# Fitting a nanobody to ribosomal protein uS17

An arginine sits between a glutamate and a methionine on one strand of our target, offering both a positive charge and a long carbon stem to lean on. The target is the small ribosomal subunit protein uS17 from the Patescibacteria group, and the site lies mostly on strands that mix oily and charged side chains.

Target sequence: MTTTNSSKRTDVRRSLIGTVTSNAMAKTIVVRVERMVQHPKYGKTYMVSKKYKAHDAEGKARLGDVVEIQETRPLSADKRWRYIKTITENK

The binder is a 122-residue nanobody, which starts as: QVQLQESGGGSVQAGGSLKLSCAASGRTSSIEAMGWFRQAPGQDREFVATIQSDGSTNYADSVKGRFTISRDNAKNTGYLQMNSLKPEDTAVYYCAAEVLYRSLRNPYALYWGQGTQVTVSS

Computed backbone of the complex, before any changes:
Amino acid sequence: MTTTNSSKRTDVRRSLIGTVTSNAMAKTIVVRVERMVQHPKYGKTYMVSKKYKAHDAEGKARLGDVVEIQETRPLSADKRWRYIKTITENK
Amino acid sequence: QVQLQESGGGSVQAGGSLKLSCAASGRTSSIEAMGWFRQAPGQDREFVATIQSDGSTNYADSVKGRFTISRDNAKNTGYLQMNSLKPEDTAVYYCAAEVLYRSLRNPYALYWGQGTQVTVSS
């Protein structure tokens, strides 16, 4: 079966970019995703942060790296993301 | 990727002024916003000021009227002019840049500098 490019919209997976805060678990990383958010009424700005567990099958992500993770079918109760690539290596 | 380097921190007496700089390097054309946050010992990092790519600014209430954020797009540098400094402004000041990666579905990355110490003596 061939899925055409015009029909891929229903299978588009979300990507997130964040910093690896843990790689202690086997083939699993924790990625902190941060965004600056403005309060719409009073203009106050604050940082919103959320952590995601992602599968890193090849163990490529290092602590402190800025990485791309992508939505995938659930691999466990808490793991719905997978490592795609490192954007910025930790120095 | 984007690297940020702060400068301009130091010690100053209450009522004094300092100007912080944040030089951005790397893929700087993708920076949507630049901002400053600060962190005093034992506290969470708190918002100070932001400036958007369209020039819109936003300030924390505690610094409004005393601090001015600006950016020089030709130099890829953000600035924070801090006037009428108070001892409670003492903190490590961090530059932040929010980068949009257009090749990814709606993803943002927030990059931080290493921080610069500002100390205000009474």

Every structure and binding outcome here comes from computation, and none has been measured. Numbering runs sequentially along each chain rather than by an antibody scheme. Each mutant is made from the running best and compared with it.

## 1. Positions 58 and 107

The first mutant changes asparagine 58 to aspartate in the binder's CDR2 loop and proline 107 to leucine in CDR3. The starting design has no reliable pose, so neither old residue has contacts to report. Is this pair worth pursuing? Yes, it is predicted to bind far better, and it becomes the running best.

Asp58 hydrogen-bonds to the backbone and side chain of target Thr45, while Leu107 rests against target Ser15, Ile17 and Glu68. A polar anchor and a nonpolar one may together settle the binder, but neither can claim the credit alone.

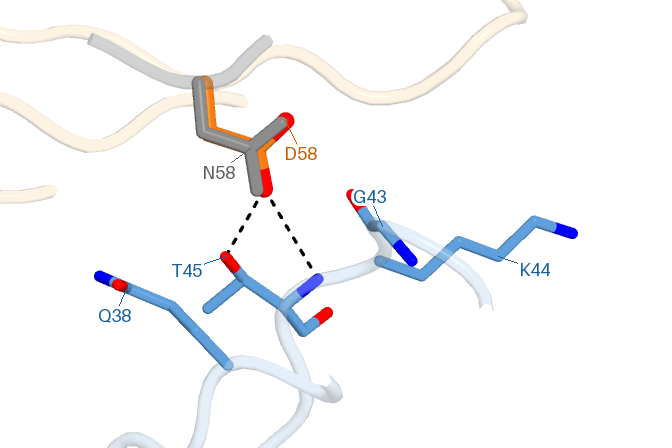
Asparagine 58 to aspartate, with the old side chain gray, the new one orange, and target Gln38, Gly43, Lys44 and Thr45 blue. Throughout, dashed lines are the polar contacts of just the one model drawn; the discussion ignores those that don't recur across predictions.

## 2. Positions 58 and 108

Next come aspartate 58 to threonine and tyrosine 108 to asparagine. Asp58 holds target Thr45, and Tyr108, in CDR3, lies against target Arg35. What does this do to affinity? It lowers the predicted affinity sharply.

No dependable pose remains. Threonine lacks the carboxylate and asparagine the broad ring, so either loss could be responsible.

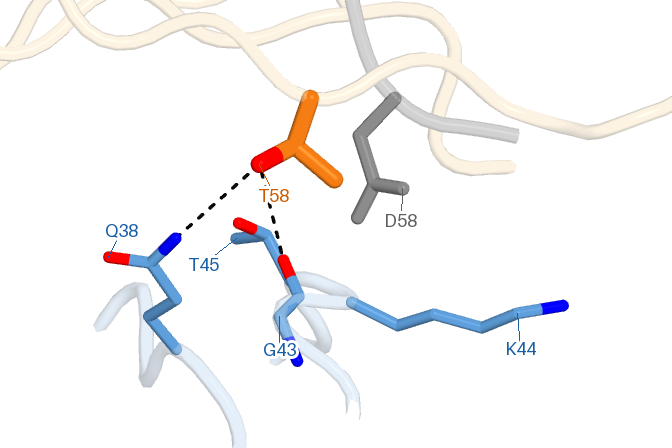
Aspartate 58 to threonine, near target Gln38, Gly43, Lys44 and Thr45.

## 3. Position 96

Changing alanine 96 to leucine enlarges a residue at the base of CDR3 that has no lasting target contact. Does it hurt binding? Yes, modelled binding is weaker.

Leu96 reaches target Met36, as do binder Thr50 and Glu98. However, Asp58 loses its bond to the backbone of target Thr45, and binder Tyr101 leaves target Ile17 and Ile87. The added bulk seems to buy new contacts at the expense of better ones.

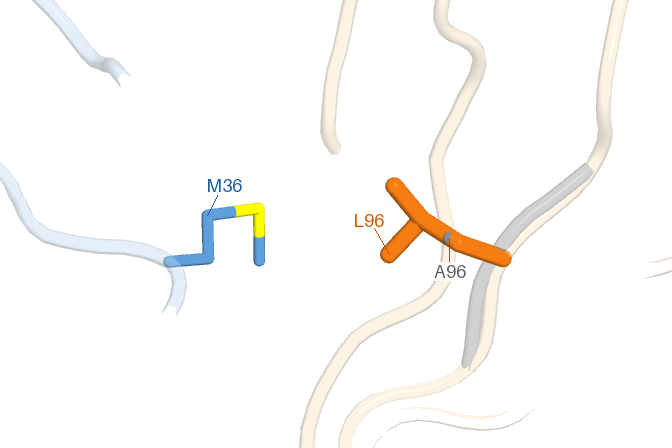
Alanine 96 to leucine beside target Met36, with the old binder laid onto the new pose.

## 4. Positions 52 and 107

This mutant combines glutamine 52 to asparagine with leucine 107 to proline. Gln52, in CDR2, makes no steady contact, whereas Leu107 touches target Ser15, Ile17 and Glu68. Stronger binder, weaker binder or no change? A much weaker binder, by prediction.

The nanobody can no longer be placed with confidence. Restoring proline plausibly removes packing and constrains the loop, though the replacement at 52 may contribute.

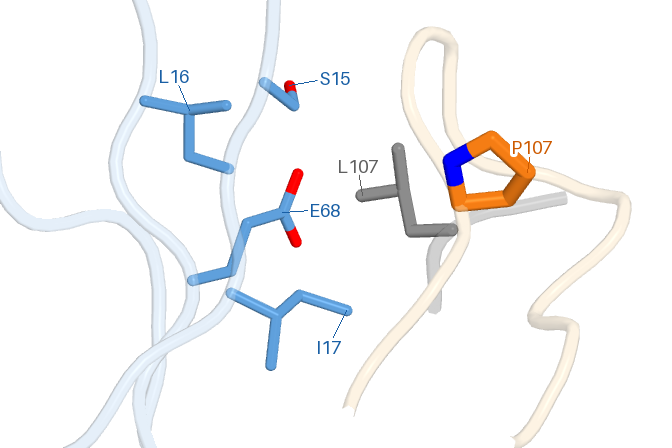
Leucine 107 to proline, with target Ser15, Leu16, Ile17 and Glu68.

## 5. Positions 101 and 110

Two CDR3 residues change: tyrosine 101 to phenylalanine and leucine 110 to glycine. Tyr101 covers target Ile17 and Ile87, and Leu110 meets target Glu34 and Met36. Would this bind better or worse than the running best? Far worse, the calculation says.

There is no trustworthy pose to inspect. Glycine removes a side chain and may loosen the loop, while phenylalanine drops a hydroxyl, and their effects cannot be separated.

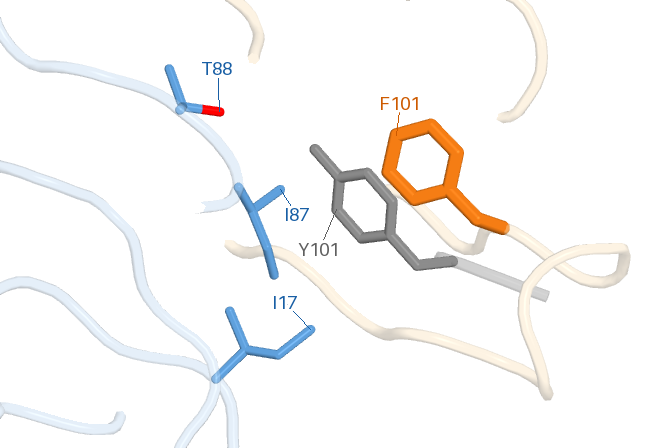
Tyrosine 101 to phenylalanine, laid onto the earlier pose beside target Ile17, Ile87 and Thr88.

## 6. Position 108

Here the only replacement is tyrosine 108 to glutamine, at the contact with target Arg35. Is it worth taking further? No, it is expected to bind far worse.

The pose becomes uncertain. A tyrosine ring gives arginine a broad surface to lie on, which a smaller, polar amide probably cannot supply.

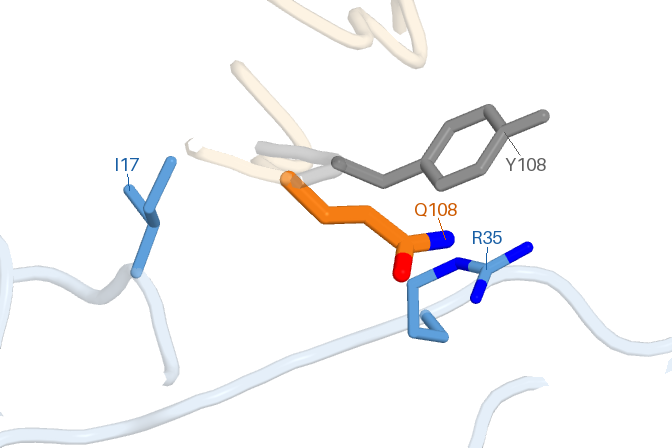
Tyrosine 108 to glutamine, laid onto the earlier pose near target Ile17 and Arg35.

## 7. Positions 101 and 107

Now tyrosine 101 to phenylalanine accompanies leucine 107 to phenylalanine. Both old residues touch target Ile17, with Tyr101 also on target Ile87 and Leu107 on target Ser15 and Glu68. What happens to affinity? It falls steeply in the model.

No convincing arrangement emerges. A ring at 107 may crowd the shared patch, or the hydroxyl at 101 may matter.

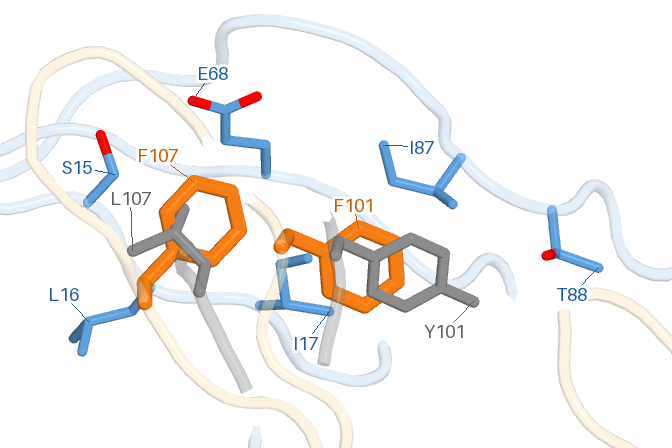
Leucine 107 and tyrosine 101 each changed to phenylalanine, around target Ser15, Ile17, Glu68 and Ile87.

## 8. Position 111

Changing tyrosine 111 to methionine alters a CDR3 residue that sits against target Val66 and Thr88 and hydrogen-bonds to the latter. Does binding suffer? Yes, it is predicted to weaken.

Met111 touches target Ile17 instead. Binder Tyr108 gains backbone hydrogen bonds with target Ser15 and Ile17, but Tyr101 loses both target isoleucines. The ring and hydroxyl at 111 may help keep the loop in register.

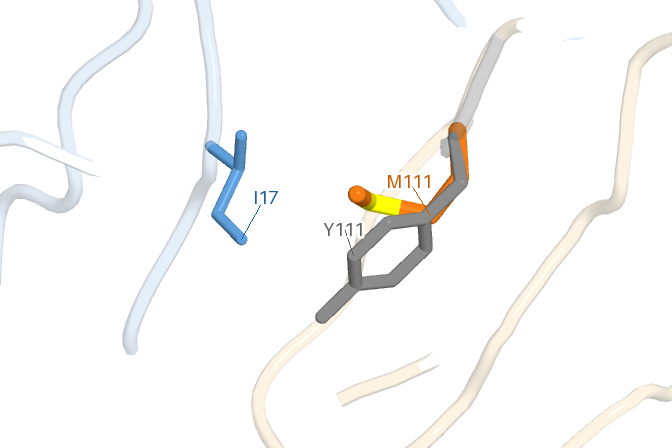
Tyrosine 111 to methionine near target Ile17, with the old binder laid onto the new pose.

## 9. Position 110

Leucine 110 to tyrosine puts a ring where the binder meets target Glu34 and Met36. Does this belong under stronger, weaker or unchanged? Weaker, by a large computed margin.

The binder finds no clear seat, suggesting that this spot cannot accommodate a long, rigid side chain.

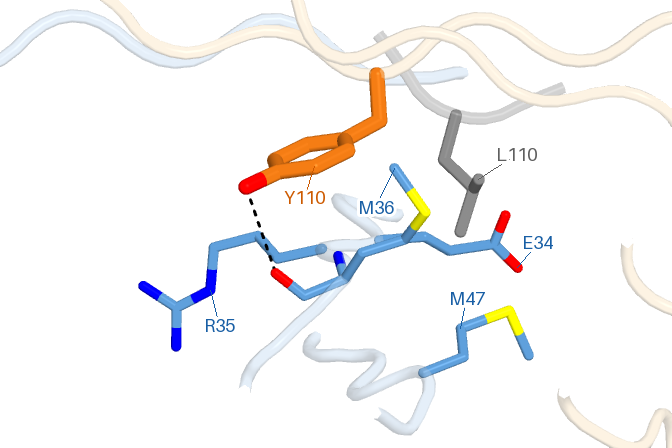
Leucine 110 to tyrosine, among target Glu34, Arg35, Met36 and Met47.

## 10. Position 108

Tyrosine 108 to aspartate swaps the ring on target Arg35 for a negative charge. Would it bind better or worse than the running best? The prediction is far worse.

No reliable pose survives. An opposite charge does not guarantee a salt bridge, and aspartate is probably too short and polar to replace the ring's packing.

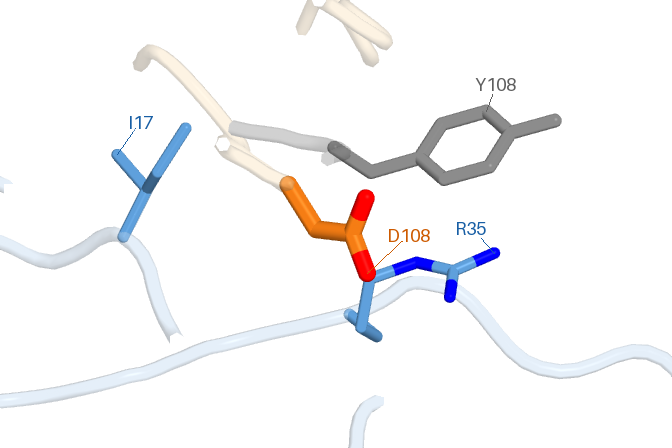
Tyrosine 108 to aspartate, laid onto the earlier pose near target Ile17 and Arg35.

## 11. Position 105

Arginine 105 to lysine keeps a positive charge in CDR3, where Arg105 hydrogen-bonds to target Ser15 and forms a salt bridge with target Glu68. Is the swap worth pursuing? No, modelled binding is worse.

Lys105 holds no steady contact. Arginine's longer reach and forked tip likely let it engage two partners in a way lysine cannot.

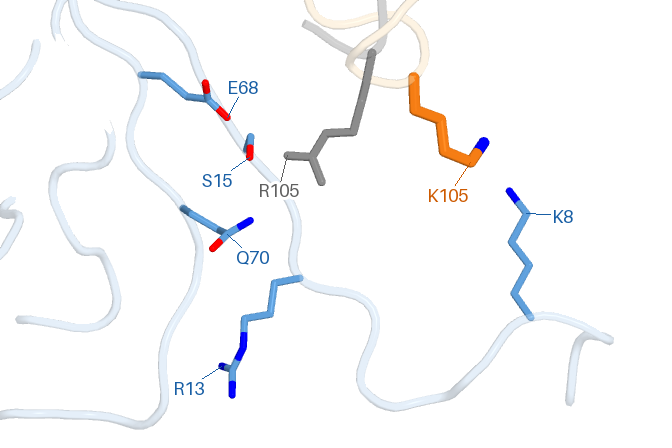
Arginine 105 to lysine, with target Lys8, Arg13, Ser15, Glu68 and Gln70.

## 12. Position 110

Leucine 110 to valine shortens the side chain against target Glu34 and Met36. What does that do to affinity? It raises the predicted affinity, and Val110 joins the running best.

Valine keeps target Glu34 and trades target Met36 for Met47, while binder Trp112 also comes against Glu34. A compact nonpolar group may let the surfaces nest more closely, where tyrosine would be too much and glycine perhaps too little.

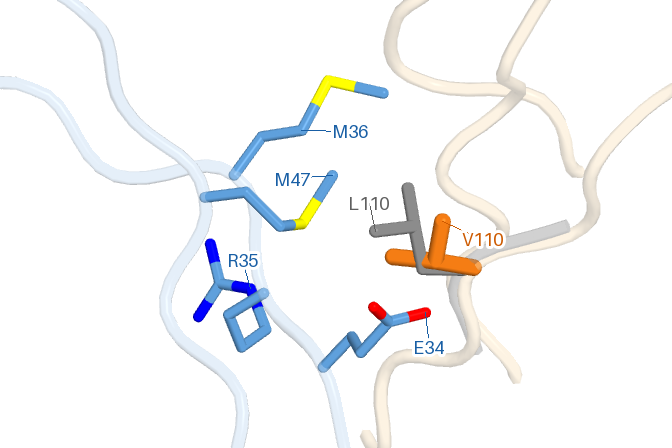
Leucine 110 to valine, among target Glu34, Arg35, Met36 and Met47.

## 13. Position 59

Tyrosine 59 to glutamine changes a CDR2 residue that only grazes target Lys44. Does it harm binding? No, computed binding is essentially unchanged, and the running best keeps its tyrosine.

Gln59 has no persistent contact, so that glancing touch was probably worth little.

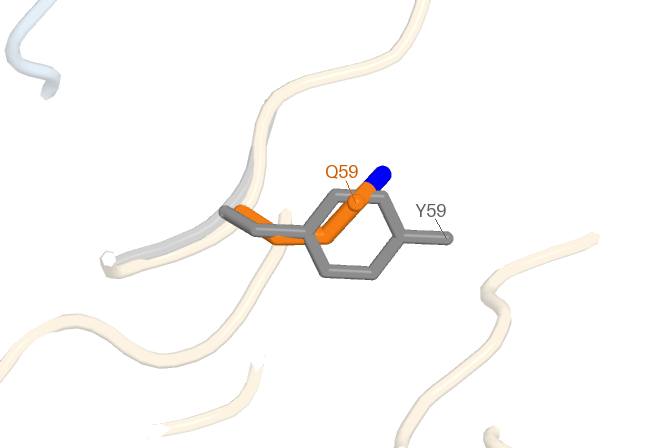
Tyrosine 59 to glutamine, with no target residue close enough to draw.

## 14. Positions 58 and 108

Aspartate 58 to methionine and tyrosine 108 to valine replace the partners of target Thr45 and Arg35, respectively. Stronger, weaker or the same? Much weaker, according to the model.

The binder shifts. Met58 meets target Pro40, while Val108 touches target Arg14 and makes a backbone hydrogen bond with target Ser15. Binder Asp61 loses its salt bridge to target Lys44, and Tyr101 leaves target Ile17 and Ile87. The new contacts apparently cannot repay these losses, though neither replacement can be singled out.

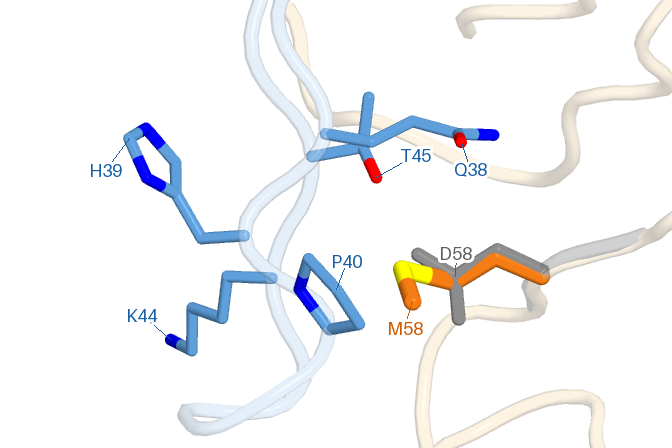
Aspartate 58 to methionine near target Pro40, Lys44 and Thr45, with the old binder laid onto the new pose.

## 15. Position 101

Tyrosine 101 to tryptophan enlarges the ring lying on target Ile17 and Ile87. Better or worse than the running best? It is predicted to bind far worse.

The complex has no well-defined pose. Tryptophan generally suits oily surfaces, so its shape or the missing hydroxyl is the likelier problem.

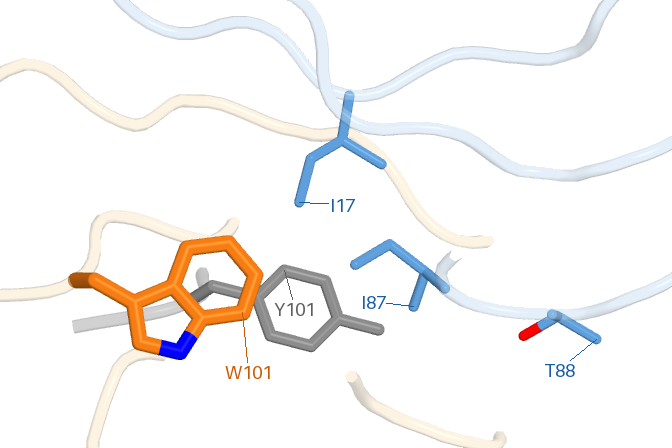
Tyrosine 101 to tryptophan, beside target Ile17, Ile87 and Thr88.

## 16. Position 29

Serine 29 to aspartate adds a charge in CDR1, at a position with no steady target contact. Is this one worth keeping? Yes, predicted binding improves, and Asp29 enters the running best.

Asp29 makes no lasting contact either, so the contacts do not explain the gain. An effect on loop shape or longer-range electrostatics is possible.

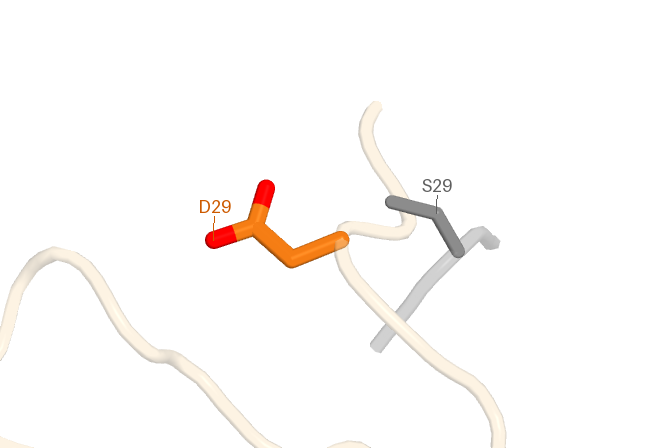
Serine 29 to aspartate, with the old binder laid onto the new pose and no target residue near enough to draw.

## 17. Positions 100 and 108

This mutant pairs leucine 100 to threonine with tyrosine 108 to lysine, both in CDR3. Leu100 has no stable contact, and Tyr108 leans on target Arg35. What becomes of affinity? It stays about the same in the prediction, and neither replacement is carried forward.

Thr100 makes no steady contact, while Lys108 still lies against target Arg35 despite their like charges. Binder Val110 also reaches that arginine, and Arg105 regains a salt bridge with target Glu68 that had lapsed in the running best. Lysine's long carbon stem may supply packing that glutamine and aspartate cannot, although Thr100 could be compensating.

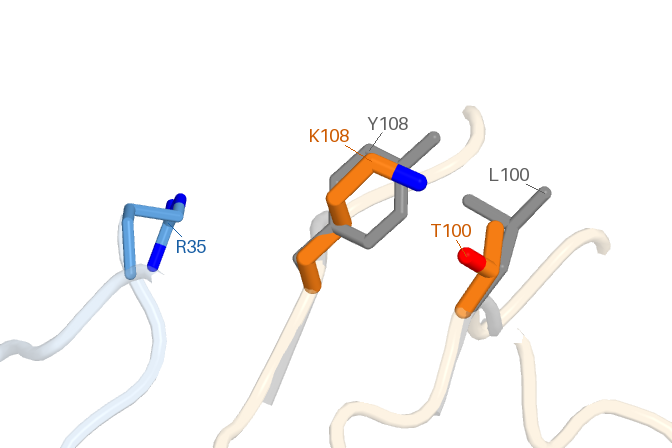
Tyrosine 108 to lysine and leucine 100 to threonine, with target Arg35.

## What this target wants

The best design overall carries Asp29, Asp58, Leu107 and Val110: QVQLQESGGGSVQAGGSLKLSCAASGRTDSIEAMGWFRQAPGQDREFVATIQSDGSTDYADSVKGRFTISRDNAKNTGYLQMNSLKPEDTAVYYCAAEVLYRSLRNLYAVYWGQGTQVTVSS

It is predicted to bind far better than the start, with moderate confidence in the modelled interface.

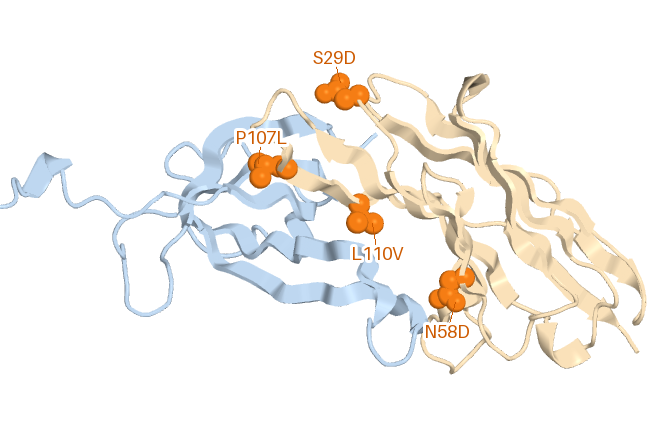
The whole final complex, with the target pale blue, the binder pale orange and side chains that differ from the start as orange spheres.

The predictions favor a closely fitted CDR3 spread over the target's strands. Binder Tyr101, Leu104, Leu107 and Ala109 cover the oily patch formed by target Ile17 and Ile87, and Tyr111 adds packing and a hydrogen bond at target Thr88. Position 110 does best with a compact nonpolar valine against target Glu34 and Met47. Target Arg35 takes a salt bridge from binder Glu98 and seems to want packing surface from position 108, either a ring or possibly a long stem.

Outside CDR3, the favored design has aspartates at 58 and 61 to hold target Thr45 and Lys44. Framework Phe37 and Trp112 rest on target Met47, and framework Phe47 on target Thr45. Aspartate at binder position 29 helps for reasons that remain unclear.

The predictions argue against extra bulk at 96, 101 or 110, glutamine or aspartate at 108, methionine at 111 and lysine at 105. They also disfavor new contacts that come at the cost of Tyr101's hold on the target's two isoleucines.